The target was a bacterial polymerase beta nucleotidyltransferase domain-containing protein.

Target sequence: MPRGLNVEPRHWNIIQAILMQEVPDREVRAFGSRVKASAKPHSDLDLVVMGDVALDIATQARLNDAFAESDLPWRVDVVDWATTSEAFRELIQQHTVVLQHGR

Starting minibinder sequence: MLEEAQKRRAERAFRARLQYLGEKYAGPDATEEEKRGLYPFSEERLEQYFREVEEDPELAERTGRRNLEDYERRRRARR

A model of the two together, with the target as the first chain:
């Protein structure tokens, strides 16, 4: 399990499986409260798919759908680094934990 | 080609997701312009979405439904 990620090991197994299934070739990082000391039991998991090439919308939708249908007890929101603003990139970069390096 | 009604539904769902993400991350004091500035609308992304809807209608329907559900869920949670 990645160091600094505030989730239970059983939930990490679900997260890892979904990422490997839907976006195995992309680096994915967590940001937000679950990589900071501020995580609450029901906090969202915030993910960002890294890279300069945008995910196609169908792939992002499949990823979001897989998380929504999973047994995870909180929401998972996925952001696409390539299509977000510089302002949001600065917010994300404050703290990240790499969950998947990509191929 | 997509019918106009399908295009309107798809665009509404796409915009709803952008609004949801902007509201979530911008905070309660952000202006509408600041919210849109985190997740800017792109005509190129919308056109890509329309092409994907034509190629895979089942996936496109799930995408649109989830975008609207995410928006409605966030809006209710702020109550």
């Amino acid at each position: 399990m990645p160091r600094g990620l505030n989730v239970e090991p059983r939930h990490w197994n679900i997260i890892q499986a979904i990422l490997m299934q839907e976006v195995p070739d992309r680096e994915v990082r967590a940001f937000g409260s679950r990589v900071k000391a501020s995580a609450k039991p029901h906090s969202d998991l915030d993910l960002v798919v890294m890279g300069d090439v945008a995910l196609d919308i169908a792939t992002q939708a499949r990823l979001n759908d897989a998380f929504a249908e999973s047994d995870l007890p909180w929401r998972v929101d996925v952001v696409d680094w390539a299509t977000t603003s510089e302002a949001f990139r600065e917010l994300i970069q404050q703290h990240t934990v790499v969950l998947q390096h990509g191929r | 080609m997509l019918e106009e009604a399908q295009k309107r539904r798809a665009e509404r769902a796409f915009r709803a997701r952008l609004q949801y993400l902007g509201e979530k991350y911008a905070g309660p004091d952000a202006t509408e312009e600041e919210k849109r500035g985190l997740y800017p609308f792109s005509e190129e992304r919308l056109e890509q979405y329309f092409r994907e809807v034509e190629e895979d209608p089942e996936l496109a329907e799930r995408t649109g439904r989830r975008n609207l559900e995410d928006y409605e869920r966030r809006r209710r949670a702020r109550r």

All structures and changes in binding described here were computed, and none was measured.

The first variant combined R45L and R73D. In the starting binder, R45 in helix 3 rested against target I57, while R73 in helix 4 lay against target R75, bringing two positive charges close together. The pair was predicted to be tolerated, with no clear gain, so the starting design remained the current lead. L45 met target T83, and D73 formed a salt bridge with target R75, amid several contact shifts elsewhere. Either the new charge pairing was worth little or the other changes offset it.

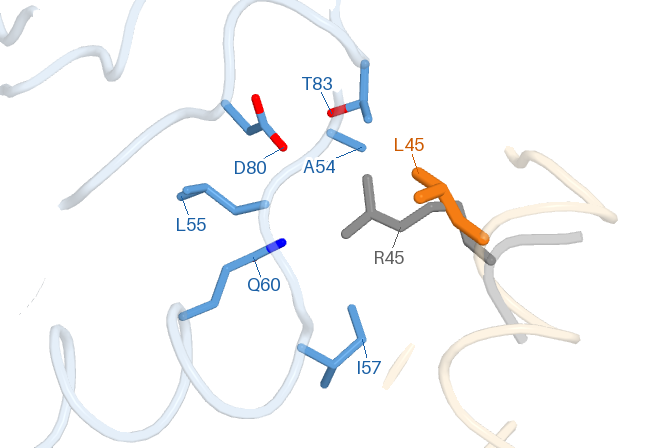
R45L near target I57, Q60 and T83, with the old side chain in gray, the new one in orange and target residues in blue. The close-ups each come from a single predicted structure, whose polar contacts are dashed; the description keeps to bonds found in a majority of the models.

K24L replaced a helix 1 lysine that formed salt bridges with target D44, D46 and D77. The modelled interaction got weaker, and the swap was dropped. The binder could not be placed reliably, probably because a neutral leucine offered nothing to the clustered negative charges.

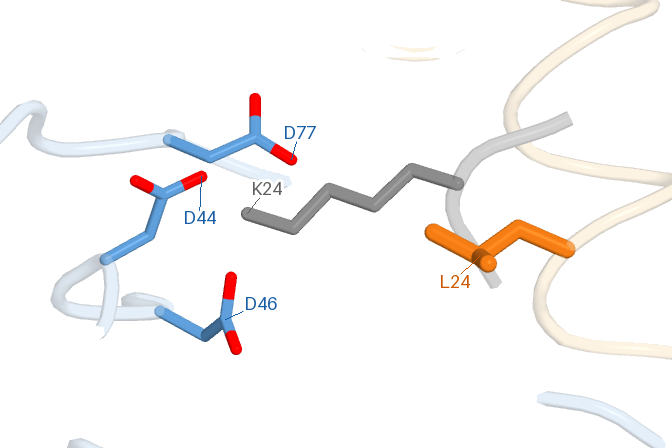
K24L beside target D44, D46 and D77.

Y39H and D70E came together. The binder's loop residue Y39 sat against target V79 and F88, and D70 in helix 4 paired with target R75. This variant underperformed in silico and gave no dependable bound structure. A smaller, more polar ring may have suited the hydrophobic patch poorly, or the longer acid may have disturbed the salt bridge.

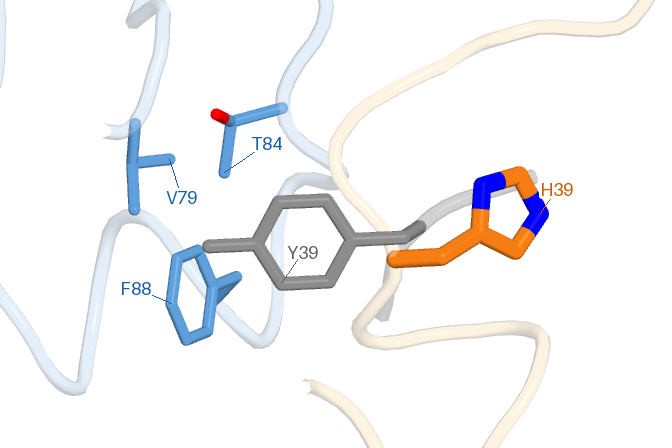
Y39H with target V79, T84 and F88.

Y39F removed only the hydroxyl from the tyrosine that touched target V79 and F88. It outperformed the starting design in silico by a wide margin and became the current lead. F39 kept both contacts and added target T84. Binder P40 also reached target S85 and binder L59 reached target A61, although a backbone hydrogen bond from binder L38 to target T84 was lost. The patch seemed to prefer a wholly nonpolar ring, perhaps because a hydroxyl is costly to take out of water.

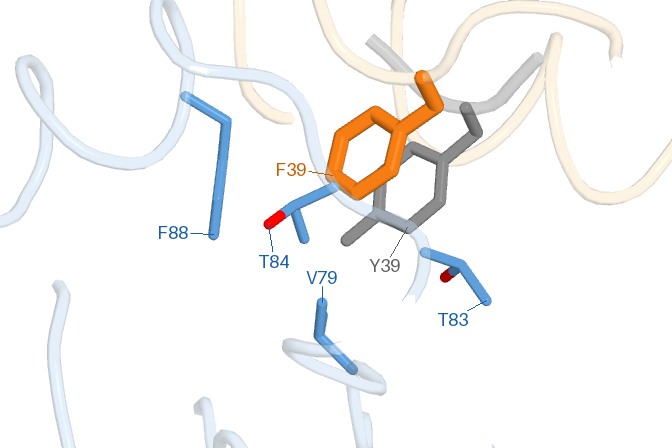
Y39F among target V79, T83, T84 and F88.

Y20F made the same chemical change in helix 1 of the current lead, where Y20 leaned on target D77 and hydrogen-bonded to it. The swap was predicted to be harmful and was not kept. F20 still touched D77 but could not donate the hydrogen bond, which likely explained the loss. Facing a carboxylate, this hydroxyl had a suitable partner.

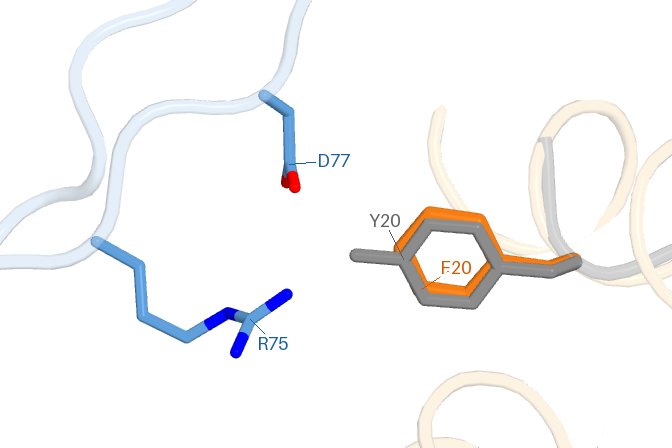
Y20F next to target R75 and D77.

The next variant paired Y25M with L59E. Y25 in helix 1 nestled against target F31, D46, V79 and F88 and hydrogen-bonded to D46, while L59 in helix 4 touched target I57, A58 and A61. The modelled interaction got much weaker, with no trustworthy placement of the binder. Methionine lacked both ring and hydroxyl, and glutamate brought a charge to a nonpolar surface, so either could have been responsible.

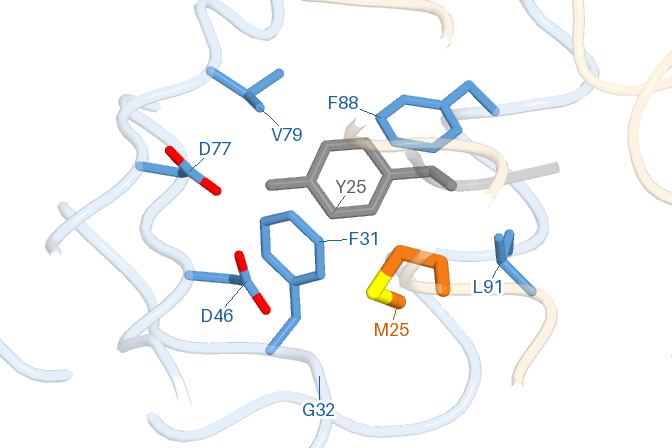
Y25M surrounded by target F31, D46, V79 and F88.

G37A added a methyl group in binder helix 2, where the glycine backbone hydrogen-bonded to target S85. It was predicted to be harmless but no improvement, and the current lead kept its glycine. A37 made the same bond, presumably because a backbone contact was indifferent to so small a side chain.

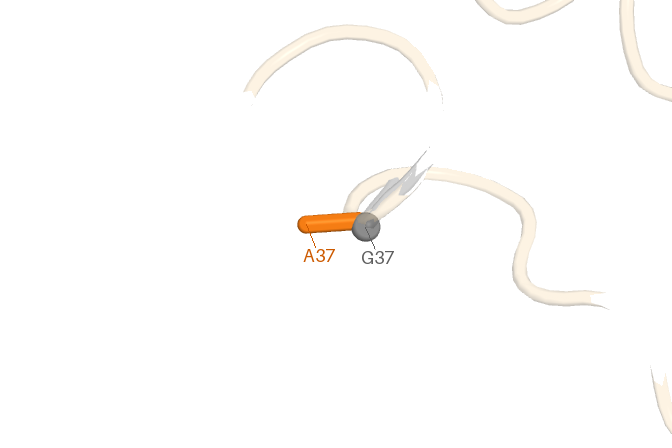
G37A, with no target residue near enough to be drawn.

R45Q changed the helix 3 arginine, which in the current lead lay against target T83. This swap was predicted to be very damaging, and no reliable complex emerged. The old contact did not explain so large a drop. Leucine had been tolerated here alongside R73D in the starting design, so a strict need for positive charge could not be inferred.

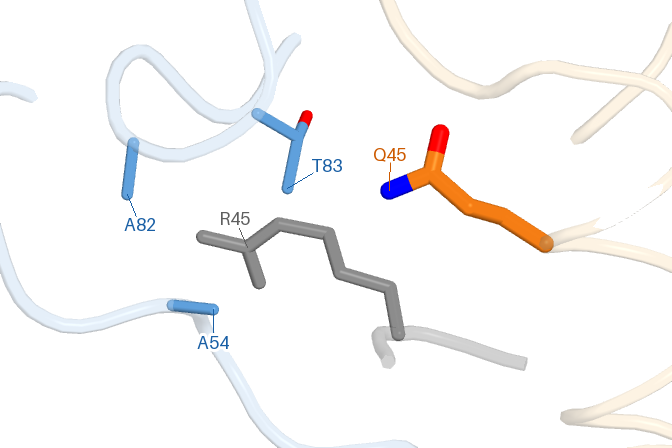
R45Q, with the variant laid onto the earlier design's pose, near target A54, A82 and T83.

K24Y and L59Y put tyrosines in place of the lysine that bridged target D44, D46 and D77 and the leucine that met target I57, A58 and A61. The variant underperformed the current lead badly in silico, and its binding geometry was uncertain. Loss of the lysine's charge was a plausible cause, as with K24L, and a bulky ring at binder position 59 may have added to the cost.

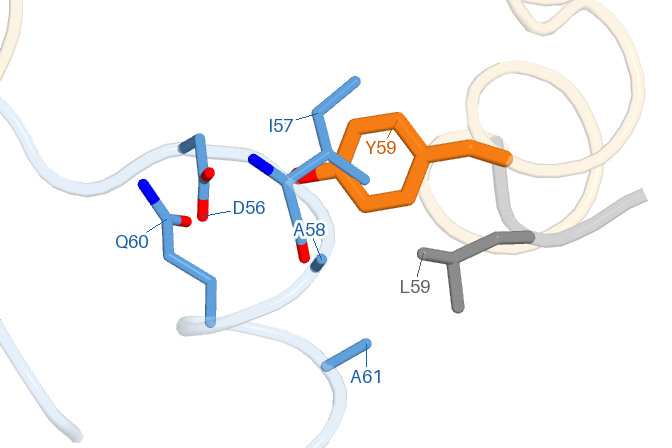
L59Y, with the variant superimposed on the earlier design's pose, beside target I57, A58 and A61.

L21V and L59V shortened two binder leucines. L21 in helix 1 only grazed target V79, whereas L59 sat on target I57, A58 and A61. Together the swaps were predicted to be very harmful, leaving no credible bound arrangement. Valine has less reach than leucine and is less comfortable in a helix, so either the interface or the binder's own fold may have suffered.

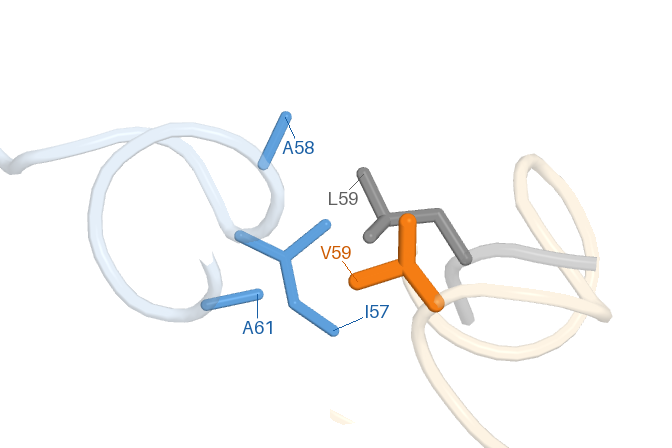
L59V facing target I57, A58 and A61.

Y25F was tried with R66H. Binder Y25 hydrogen-bonded to target D46 and also touched F31, V79 and F88, while R66 in helix 4 rested on target N64. The modelled interaction weakened, and neither swap was kept. F25 retained contact with target F31 and D46 but lost the hydrogen bond and the contacts with V79 and F88. H66 stayed on target N64 and gained a hydrogen bond to D65. The missing hydroxyl was a reasonable suspect, though it was not tested alone and other contacts also shifted.

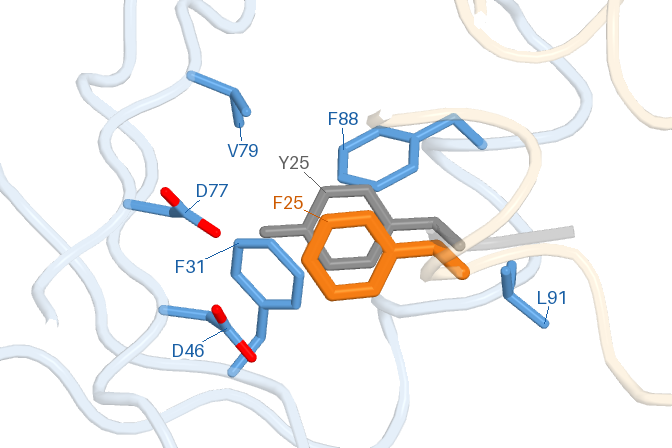
Y25F with target F31, D46, V79 and F88.

F39M exchanged the binder ring lying on target V79, T84 and F88 for a flexible side chain. The variant fell far short of the current lead in silico and had no well-defined position on the target. Taken with the tyrosine and histidine results, this suggested that the site needed a flat ring as well as nonpolar character.

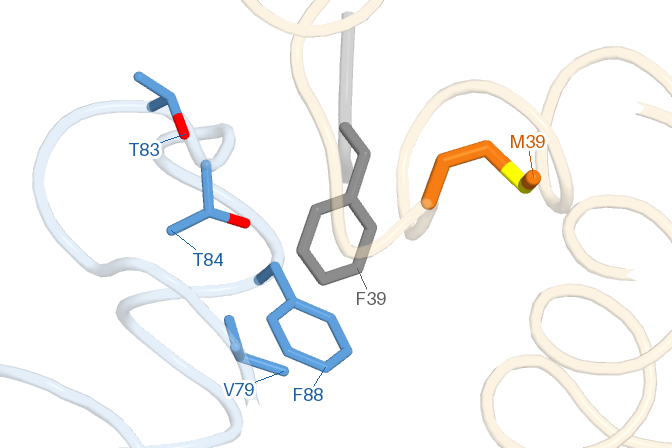
F39M against target V79, T83, T84 and F88.

K24R kept the positive charge on the residue that bridged target D44, D46 and D77 but changed its shape. The swap was predicted to be severely damaging, and no new contacts could be assigned with confidence. Charge alone was apparently insufficient: lysine's compact ammonium group may have fitted among the aspartates where arginine's broad guanidinium group could not.

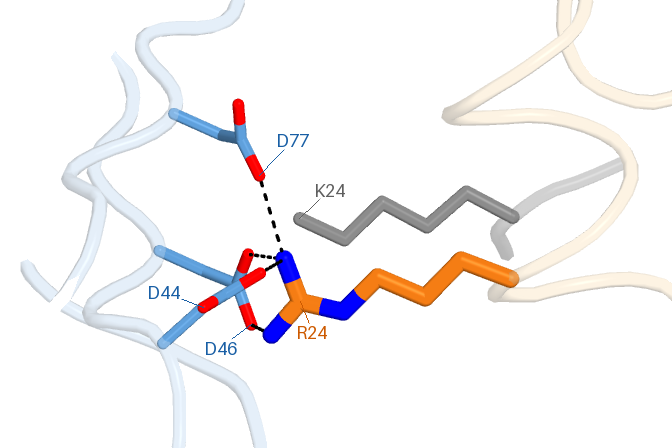
K24R at target D44, D46 and D77.

K24R was then combined with G37Y, altering both the lysine at the target's aspartate cluster and the glycine whose backbone bonded to target S85. The modelled interaction was much weaker than the current lead's, with the binder's placement unresolved. Since K24R alone had produced a large loss, little could be inferred about G37Y.

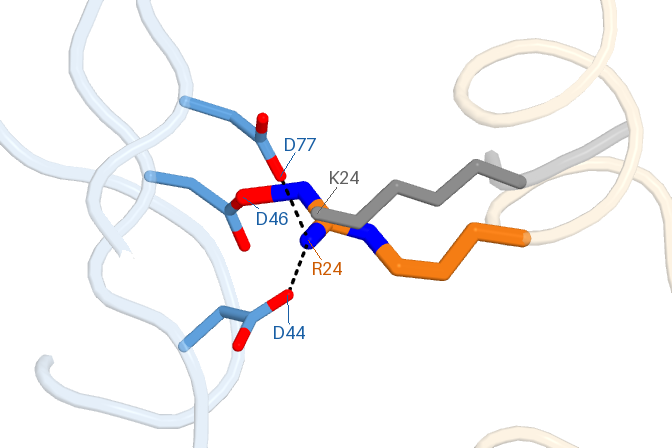
K24R in the variant also carrying G37Y, with target D44, D46 and D77.

L68I and R74I changed two residues in binder helix 4, neither of which touched the target consistently. The pair was predicted to be advantageous and joined Y39F in the current lead. Neither isoleucine made a lasting target contact, and the only addition was packing of binder K24 against target D77. The contacts did little to explain the gain, which may have come indirectly through the binder's own structure.

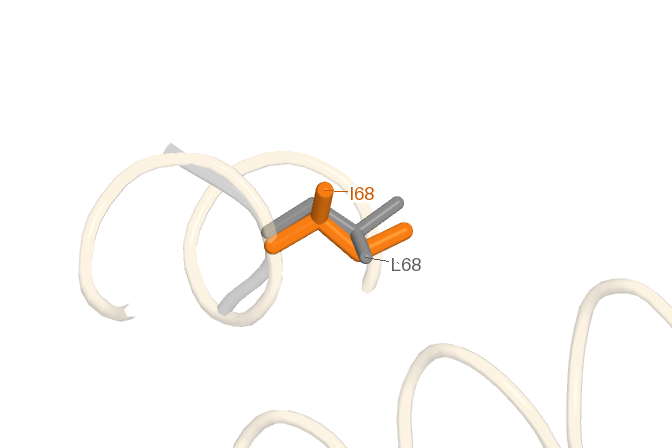
L68I, with no target residue within drawing range.

G27P and E52F were made on that background. G27, in a binder loop, had no regular partner on the target, while E52 in helix 3 lay against target D56 and I57 and hydrogen-bonded to the I57 backbone. The modelled interaction got stronger, and both swaps were carried forward. P27 reached target L91, and F52 covered target I57, A58 and A61. Among other shifts, binder R17 gained a salt bridge to target D77, and binder R45 moved to target L55 and I57. Proline may have stiffened the loop, and phenylalanine probably suited the nonpolar helix face better than an acid near target D56, but their contributions were not separated.

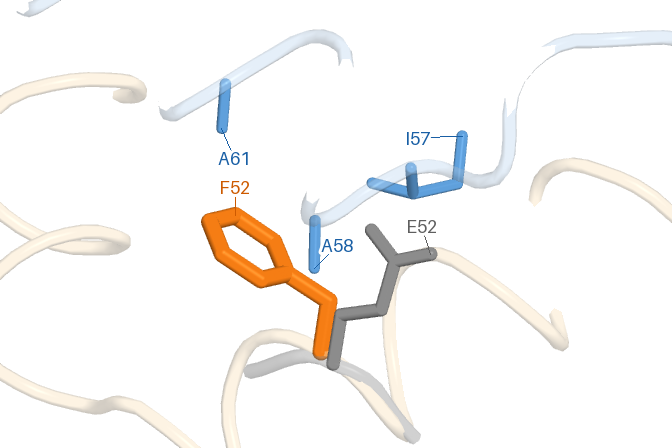
E52F, with the old binder laid onto the new pose, beside target I57, A58 and A61.

The best design overall carried G27P, Y39F, E52F, L68I and R74I, and it far outperformed the starting design in silico.

Final sequence: MLEEAQKRRAERAFRARLQYLGEKYAPPDATEEEKRGLFPFSEERLEQYFRFVEEDPELAERTGRRNIEDYERIRRARR

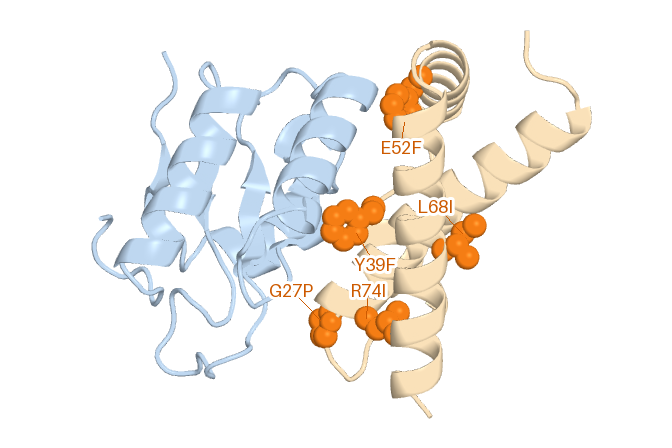
The whole final complex, with the target in pale blue, the binder in pale orange and side chains that differ from the start as orange spheres.

Against this target, the predictions favored a lysine at binder position 24 to meet target D44, D46 and D77, flanked by binder Y20 and Y25 donating hydrogen bonds to the same acidic cluster. On target V79 and F88 they preferred phenylalanine at binder position 39, the one swap that brought a large predicted gain alone. The target helix bearing I57, A58 and A61 was best served by the nonpolar binder residues F52 and L59, and target L91 by binder P27, though this evidence came from paired swaps. The best model also retained backbone hydrogen bonds from binder G37 and L38 to target S85, along with salt bridges from binder R62 and R66 to target D65 and from binder D70 to target R75.

The predictions argued against replacing binder K24, even with arginine, removing the Y20 hydroxyl, exchanging F39 for a polar or flexible side chain, or putting glutamine at position 45. Less certainly, they also disfavored changing binder Y25 or L59. Overall, they favored hydroxyls where a target carboxylate could accept them and well-fitted nonpolar side chains on the hydrophobic patches.